The target, an (S)-ureidoglycine aminohydrolase cupin domain-containing protein from Oceanospirillales: MSSTKIIDFKKSTVSPAVSVVDAERRISGAPEQSLQNIYAAESQKLLSGTWSSEIGKWSVDYSHRHEFCYLVHGHIVLTDEDGEESTFKAGDAFVIPVGFKGSWEVIEPVTKYYVIYNTP

The starting binder, a nanobody: EVQLVESGGGLVQAGGSLRLSCVASGITSLSFLMAWYRQPPGNERDWVATILGDSTNYADSVKGRFTVSRDNAKNTLYLQMNSLEPEDTATYYCWDFNRDIWGQGTLVTVSS

Predicted structure:
Amino acid sequence: MSSTKIIDFKKSTVSPAVSVVDAERRISGAPEQSLQNIYAAESQKLLSGTWSSEIGKWSVDYSHRHEFCYLVHGHIVLTDEDGEESTFKAGDAFVIPVGFKGSWEVIEPVTKYYVIYNTP
Amino acid sequence: EVQLVESGGGLVQAGGSLRLSCVASGITSLSFLMAWYRQPPGNERDWVATILGDSTNYADSVKGRFTVSRDNAKNTLYLQMNSLEPEDTATYYCWDFNRDIWGQGTLVTVSS
């Protein structure tokens, strides 16, 4: 029986997928984004990896998932439906709980580590 | 309003094939990460297949039998299901990662 191994993000061979934020969600800019979905477990309910974005702003709707984020680089502002802003920079951690709606704004190009738990 | 609509489900005998479609409306392009899930009767929703850019991944139970693909010009995600088994009976859902939206599902019933 082989042992379960640690997944080290720095050693990942997962190729980044690159795309521009979806056109209908853009509020300002057309930031290029990159995703490495490095680890998946629990029948893909648990996802973890890295994500980056250039400067821009777009709308979000977290109807079916919780997301833990840790910012490696950059500066962002999350704004909820009431207009309340939450500002995060490199070294900060936060959770976007299921039900959150609002916007993501990238003030300085950002890289984050994430853990997503899907709740369909 | 952005919607995903699955179709192509139905009753099929074991060993048969079906092709499911997931058509997106209200958007200009699918997310770079799209997935298929299924919910067998009385069970939780299980992952089936993921397409991320040009890369595809499959649950062990469907590997070699199912193929996920997309047609970006039609905003459509496909699931080709071959060599169907009774255990493949489920409601099949598509999921758009960026938008965190799910379709309403299409039922596949595989009779023995």
């Amino acid at each position: 029986m082989s042992s379960t191994k640690i997944i080290d993000f720095k050693k990942s061979t997962v190729s980044p997928a690159v795309s521009v934020v979806d056109a209908e969600r853009r509020i300002s800019g057309a930031p290029e984004q990159s995703l490495q979905n490095i680890y998946a477990a629990e029948s893909q309910k648990l996802l973890s990896g890295t994500w980056s974005s250039e400067i821009g702003k777009w709308s979000v709707d977290y109807s079916h998932r919780h997301e833990f984020c840790y910012l490696v680089h950059g500066h962002i502002v999350l704004t909820d439906e009431d207009g309340e802003e939450s500002t995060f920079k490199a070294g900060d951690a936060f959770v976007i709980p299921v039900g959150f709606k609002g916007s993501w704004e990238v003030i300085e190009p950002v890289t984050k580590y994430y853990v997503i738990y899907n709740t369909p | 309003e952005v919607q995903l609509v699955e179709s192509g489900g139905g009753l099929v005998q074991a060993g048969g094939s079906l092709r499911l479609s997931c058509v997106a409306s209200g958007i200009t392009s699918l997310s770079f990460l799209m997935a298929w899930y299924r919910q067998p009767p009385g069970n939780e929703r299980d992952w089936v297949a993921t397409i991320l850019g040009d890369s595809t991944n499959y649950a062990d139970s469907v590997k070699g039998r199912f193929t996920v693909s997309r047609d970006n010009a039609k905003n459509t995600l496909y699931l080709q299901m071959n060599s169907l088994e009774p255990e493949d009976t489920a409601t099949y859902y598509c999921w758009d990662f960026n938008r965190d939206i799910w379709g309403q599902g299409t039922l596949v019933t595989v009779s023995s």

The site spans target strands carrying Ala17, Ser19, Leu35, Leu47, Asp61, Arg65 and Ile116, nearby loops, and an acidic patch at Asp22 and Glu24. Numbering is sequential along each chain, rather than by an antibody scheme. All structures and binding changes here are computed, not measured in the lab. Each design edits the parent, the best binder so far.

Problem: In the binder, CDR1 Ile27 packs against target Glu24. CDR3 Phe97 rests on target Leu35, Leu47 and Ile116, its backbone hydrogen-bonded to Arg65. Would you keep p.Ile27Leu with p.Phe97Met, or drop the pair?

Solution: Drop it; predicted binding suffers greatly, and no reliable pose emerges. Losing the ring may matter, but this design cannot separate the edits.

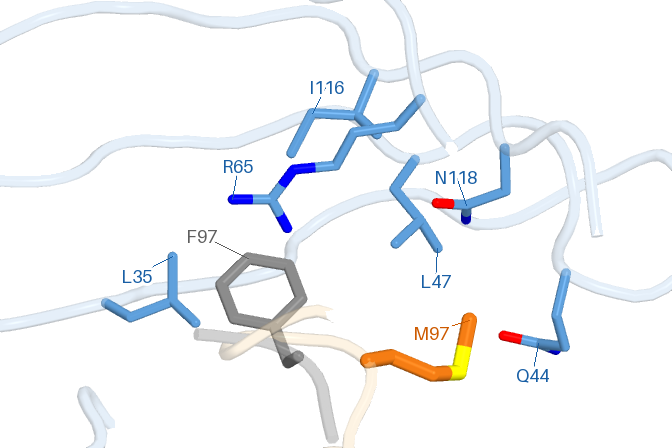
The p.Phe97Met edit near target Leu35, Leu47 and Ile116, with the old side chain gray, the new one orange and target residues blue. Only one of the repeated predictions is pictured each time, with dashes for its possible hydrogen bonds; the text follows the consensus of the predictions, so the two can differ.

Problem: Is the predicted effect of p.Phe97Leu alone, at that same hydrophobic patch, positive, negative or null?

Solution: Strongly negative, again without a trustworthy pose. Leucine and methionine are both hydrophobic, so the patch probably needs the breadth of a ring.

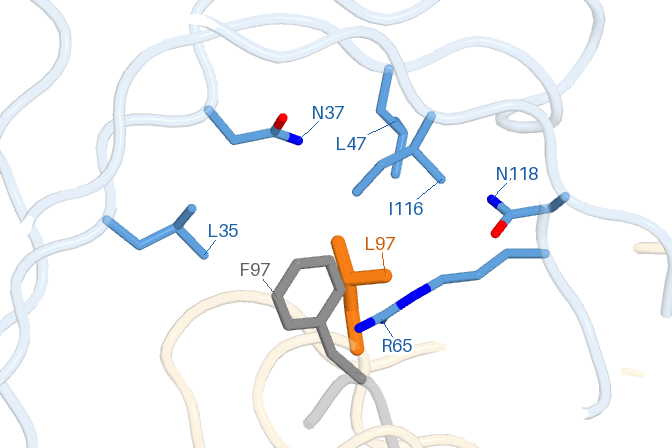
The p.Phe97Leu edit near target Leu35, Leu47 and Ile116.

Problem: CDR1 Leu33 grazes target Leu35. Good or bad for predicted binding: p.Leu33Ile?

Solution: Very bad; the binder cannot be placed with confidence. Isoleucine branches closer to the backbone and may fit poorly, though so faint an original contact hardly explains the loss.

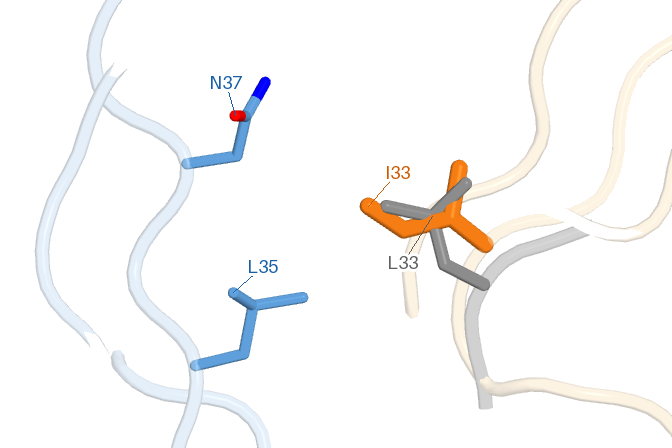
The p.Leu33Ile edit near target Leu35 and Asn37.

Problem: CDR3 Arg99 forms salt bridges with target Asp22 and Glu24 but lies near the like-charged Arg25. Is predicted binding preserved, improved or reduced following p.Arg99His?

Solution: Roughly preserved, and the parent stays. His99 packs on target Asp22 and Arg25, with a backbone hydrogen bond to the latter. Reduced repulsion may offset the lost salt bridges.

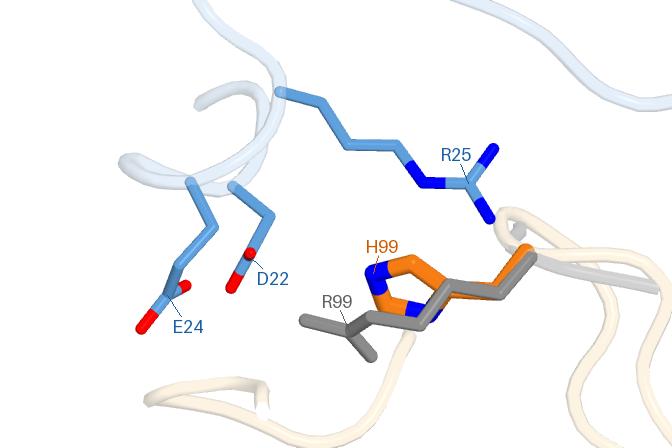
The p.Arg99His edit near target Asp22, Glu24 and Arg25.

Problem: CDR1 Gly26 and Ser31 brush target Glu24 and Asp22, respectively. Classify p.Gly26Ser with p.Ser31Thr as predicted to be affinity-enhancing, affinity-reducing or neutral.

Solution: About neutral, so neither carries forward. Ser26 hydrogen-bonds to target Glu24 and Thr31 to target Ser19, but Glu24 loses its contacts with binder Ile27 and Arg99. Gains and losses may cancel.

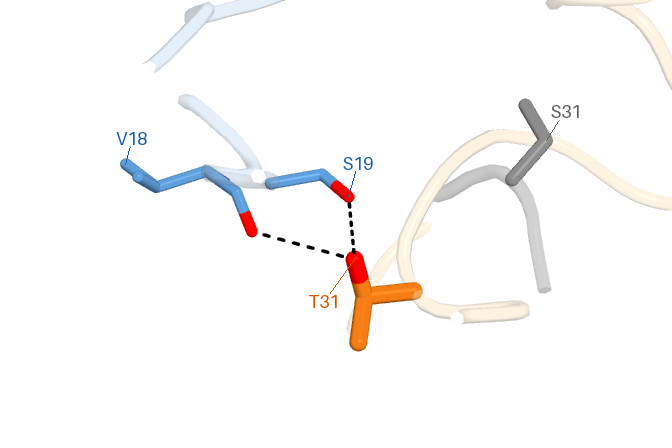
The p.Ser31Thr edit near target Val18 and Ser19, with the old binder laid onto the new pose.

Problem: CDR3 Asp100 hydrogen-bonds to the target backbone at Ser63, His64 and Arg65, and packs against the last two. Would you keep or drop p.Asp100Ser?

Solution: Keep it; predicted binding improves, making this the parent. Ser100 packs on target Asp61 and bonds to its backbone, while retaining a backbone bond to His64. A small, uncharged hydroxyl probably suits the acidic Asp61 better than another carboxylate.

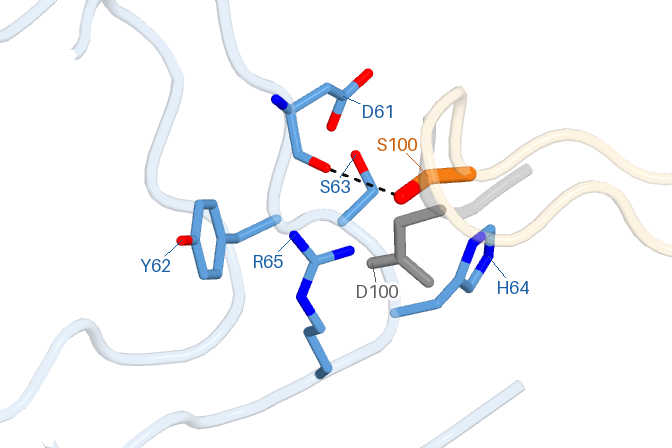
The p.Asp100Ser edit beside target Asp61 through Arg65.

Problem: Is the predicted effect of p.Ser100Leu, replacing that serine beside target Asp61 and His64, positive, negative or null?

Solution: Sharply negative, with no dependable pose. Leucine's side chain cannot hydrogen-bond and may crowd this polar stretch.

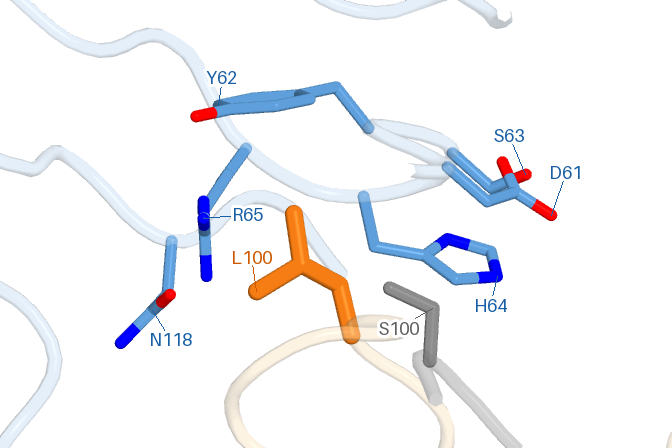
The p.Ser100Leu edit beside target Asp61 through Arg65.

Problem: In the parent's CDR1, Ser31 skims target Asp22 and Phe32 packs on target Leu35. Good or bad for predicted binding: p.Ser31Asp with p.Phe32Ile?

Solution: Good; both pass into the new parent. Ile32 packs on target Ala17 and Ser19, Asp31 makes no lasting contact, and binder Thr28 gains hydrogen bonds to target Glu24. The smaller isoleucine may let the loop settle differently, but neither edit can be credited alone.

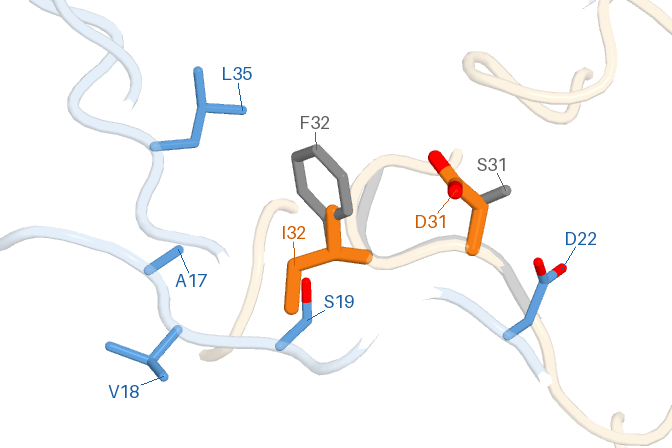
The p.Ser31Asp and p.Phe32Ile edits near target Ala17, Ser19, Asp22 and Leu35.

Problem: CDR3 Asn98 lightly touches target Arg25, Asp61 and Arg65, while Arg99 pairs with target Asp22 and Glu24. Is predicted binding preserved, improved or reduced following p.Asn98Gln with p.Arg99Ser?

Solution: Greatly reduced, leaving the pose uncertain. Histidine was tolerated at 99, so lost salt bridges seem an incomplete explanation. Serine may be too short, or glutamine may disturb the loop.

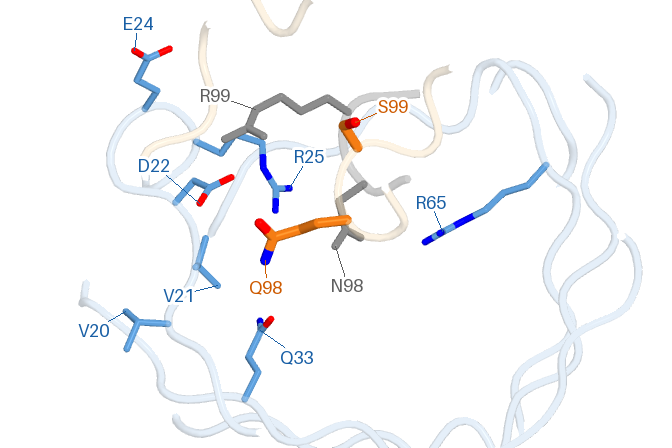
The p.Asn98Gln and p.Arg99Ser edits near target Asp22, Glu24, Arg25 and Arg65.

Problem: CDR1 Leu33 now has no steady contact with the target. Classify p.Leu33Trp as predicted to be affinity-enhancing, affinity-reducing or neutral.

Solution: Strongly affinity-enhancing, and it becomes the parent. Trp33 packs on target Leu35, Asn37 and Leu47, although binder Thr28 releases target Glu24. The broad indole probably covers a surface that leucine and isoleucine cannot span.

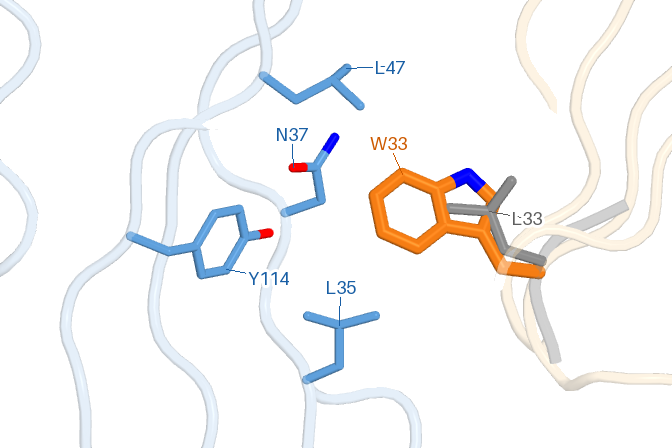
The p.Leu33Trp edit near target Leu35, Asn37 and Leu47.

Problem: CDR3 Ser100 still hydrogen-bonds with target Asp61 and His64. Would you keep or drop p.Ser100Ile?

Solution: Drop it; predicted binding suffers. Ile100 packs against those residues but loses the hydrogen bonds, apparently a poor exchange on a polar surface.

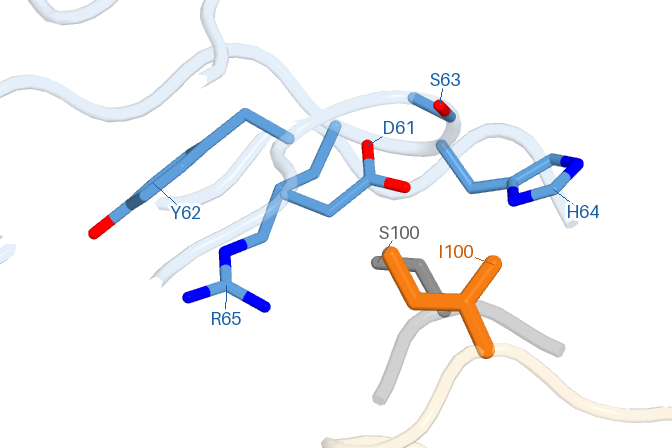
The p.Ser100Ile edit beside target Asp61 through Arg65.

Problem: CDR1 Ser29 just reaches target Asp22. Is the predicted effect of p.Ser29Asn positive, negative or null?

Solution: Essentially null, so the parent stands. Asn29 finds no consistent partner, suggesting that this position contributes little.

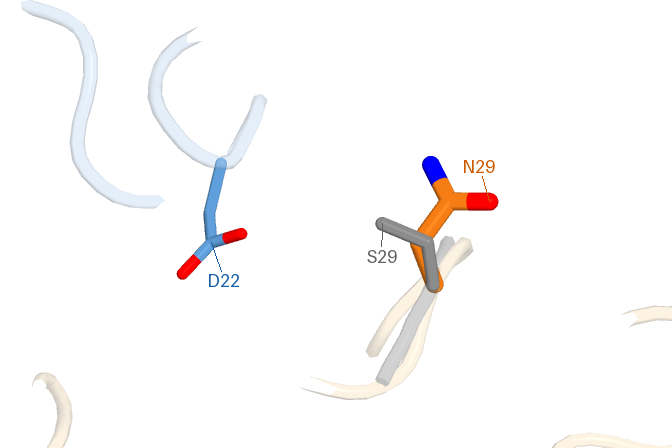
The p.Ser29Asn edit near target Asp22.

Problem: CDR2 Leu52 packs on target Ala17 and Leu35, and Gly53 grazes Ala17. Good or bad for predicted binding: p.Leu52Tyr with p.Gly53Leu?

Solution: Very bad, and no credible pose remains. Both edits add bulk near the target strand, and replacing glycine restricts the backbone. Either could be responsible.

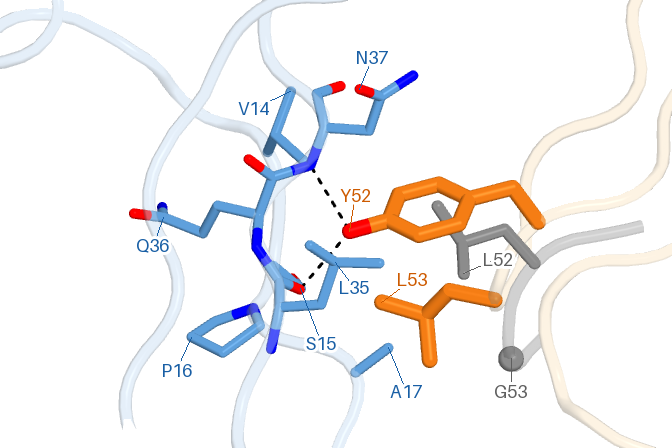
The p.Leu52Tyr and p.Gly53Leu edits near target Ala17, Leu35 and Asn37.

Problem: CDR1 Trp33 lies against target Leu35, Asn37 and Leu47. Is predicted binding preserved, improved or reduced following p.Trp33Asn?

Solution: Reduced by a wide margin, without a confident placement. A short, polar amide presumably cannot cover the leucines as the indole does.

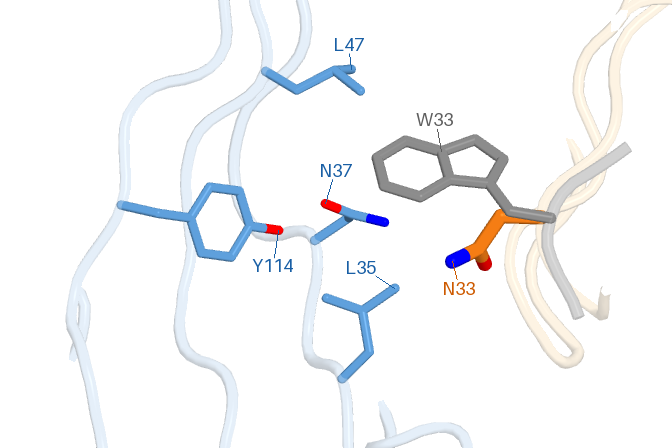
The p.Trp33Asn edit near target Leu35, Asn37 and Leu47.

Problem: CDR1 Thr28 now only brushes target Ala23. Classify p.Thr28Pro as predicted to be affinity-enhancing, affinity-reducing or neutral.

Solution: Close to neutral, and the parent is retained. Pro28 skims target Glu24, and binder Ile32 gains contact with target Val18. This edge of the interface seems to tolerate a stiffer backbone.

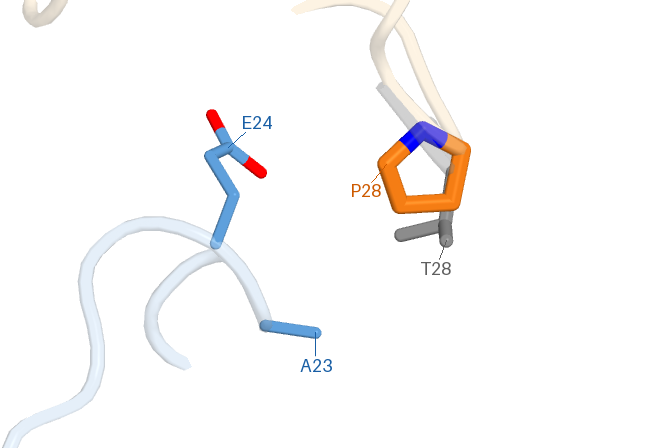
The p.Thr28Pro edit near target Ala23 and Glu24.

Problem: Would you keep or drop p.Ser100Tyr, which replaces the CDR3 serine bonded to target Asp61 and His64?

Solution: Drop it; predicted binding suffers badly. Tyr100 packs on target Asp61 and Arg65 and hydrogen-bonds to both, but the His64 bond disappears. These contacts alone do not explain so large a fall. As with leucine and isoleucine, bulk may displace the loop.

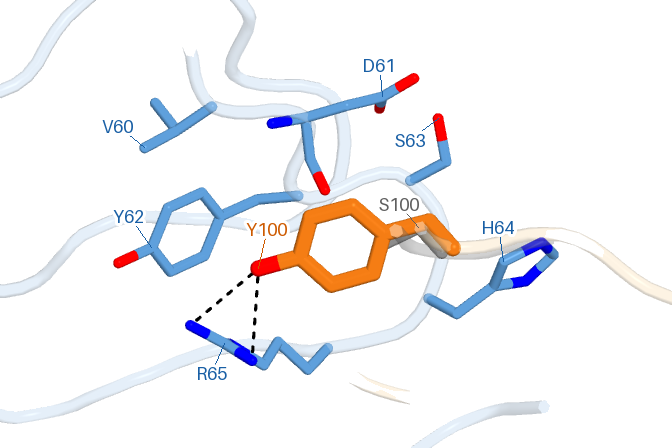
The p.Ser100Tyr edit beside target Asp61 through Arg65.

Problem: CDR2 Thr50 makes glancing contact with target Gln44. Is the predicted effect of p.Thr50Lys positive, negative or null?

Solution: Strongly negative, with no reliable pose to inspect. A long, charged side chain may lack room or a partner here, though the contacts leave the cause open.

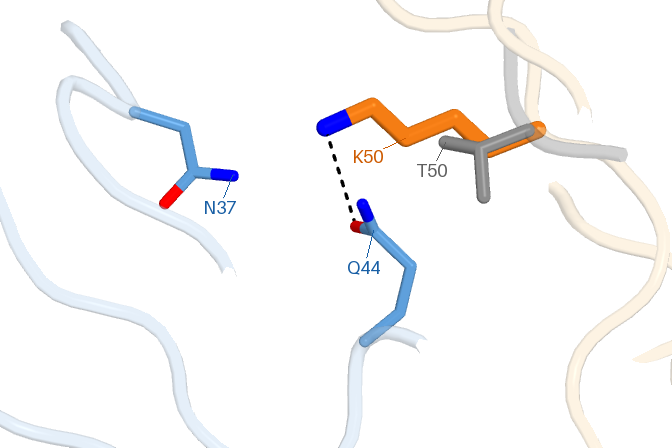
The p.Thr50Lys edit near target Asn37 and Gln44.

The best design carries p.Ser31Asp, p.Phe32Ile, p.Leu33Trp and p.Asp100Ser. Its interface is confidently modelled, and its predicted binding is far better than the starting binder's.

Its sequence: EVQLVESGGGLVQAGGSLRLSCVASGITSLDIWMAWYRQPPGNERDWVATILGDSTNYADSVKGRFTVSRDNAKNTLYLQMNSLEPEDTATYYCWDFNRSIWGQGTLVTVSS

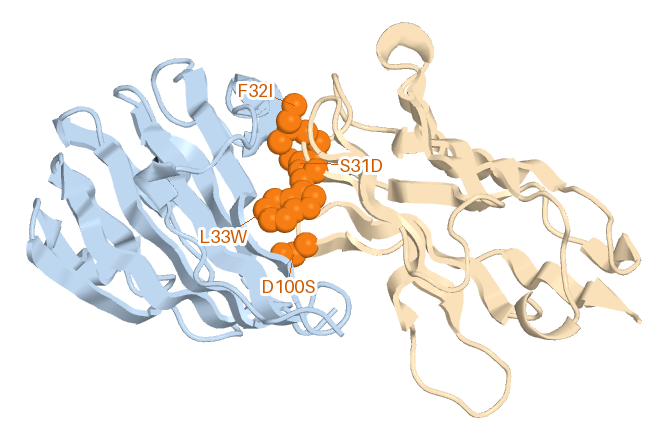
The final complex, with the target pale blue, the binder pale orange and side chains that differ from the start as orange spheres.

The predictions favor aromatic rings on the target's hydrophobic strands: binder Trp33 over target Leu35, Asn37 and Leu47, and binder Phe97 against target Arg65 and Ile116. Aliphatic binder residues Ile32 and Leu52 flank them near target Ala17. The binder's framework and CDR3 add aromatic packing, with Trp47 on target Ser43 and Gln44, and Tyr37, Trp95 and Trp102 around target Pro120.

At the polar margins, the predictions favor a small, uncharged serine at binder position 100, bonded to target Asp61 and His64. Arginine at 99 meets target Asp22 and Glu24, though histidine does about as well in the design that tests it. Binder positions 28 and 29 appear tolerant. Asp31 sits near the like-charged target Asp22 and has no demonstrated benefit of its own.

The predictions disfavor giving up the rings at binder positions 33 and 97, adding bulk at 100, placing lysine at 50, enlarging 52 and 53 together, and combining Gln98 with Ser99.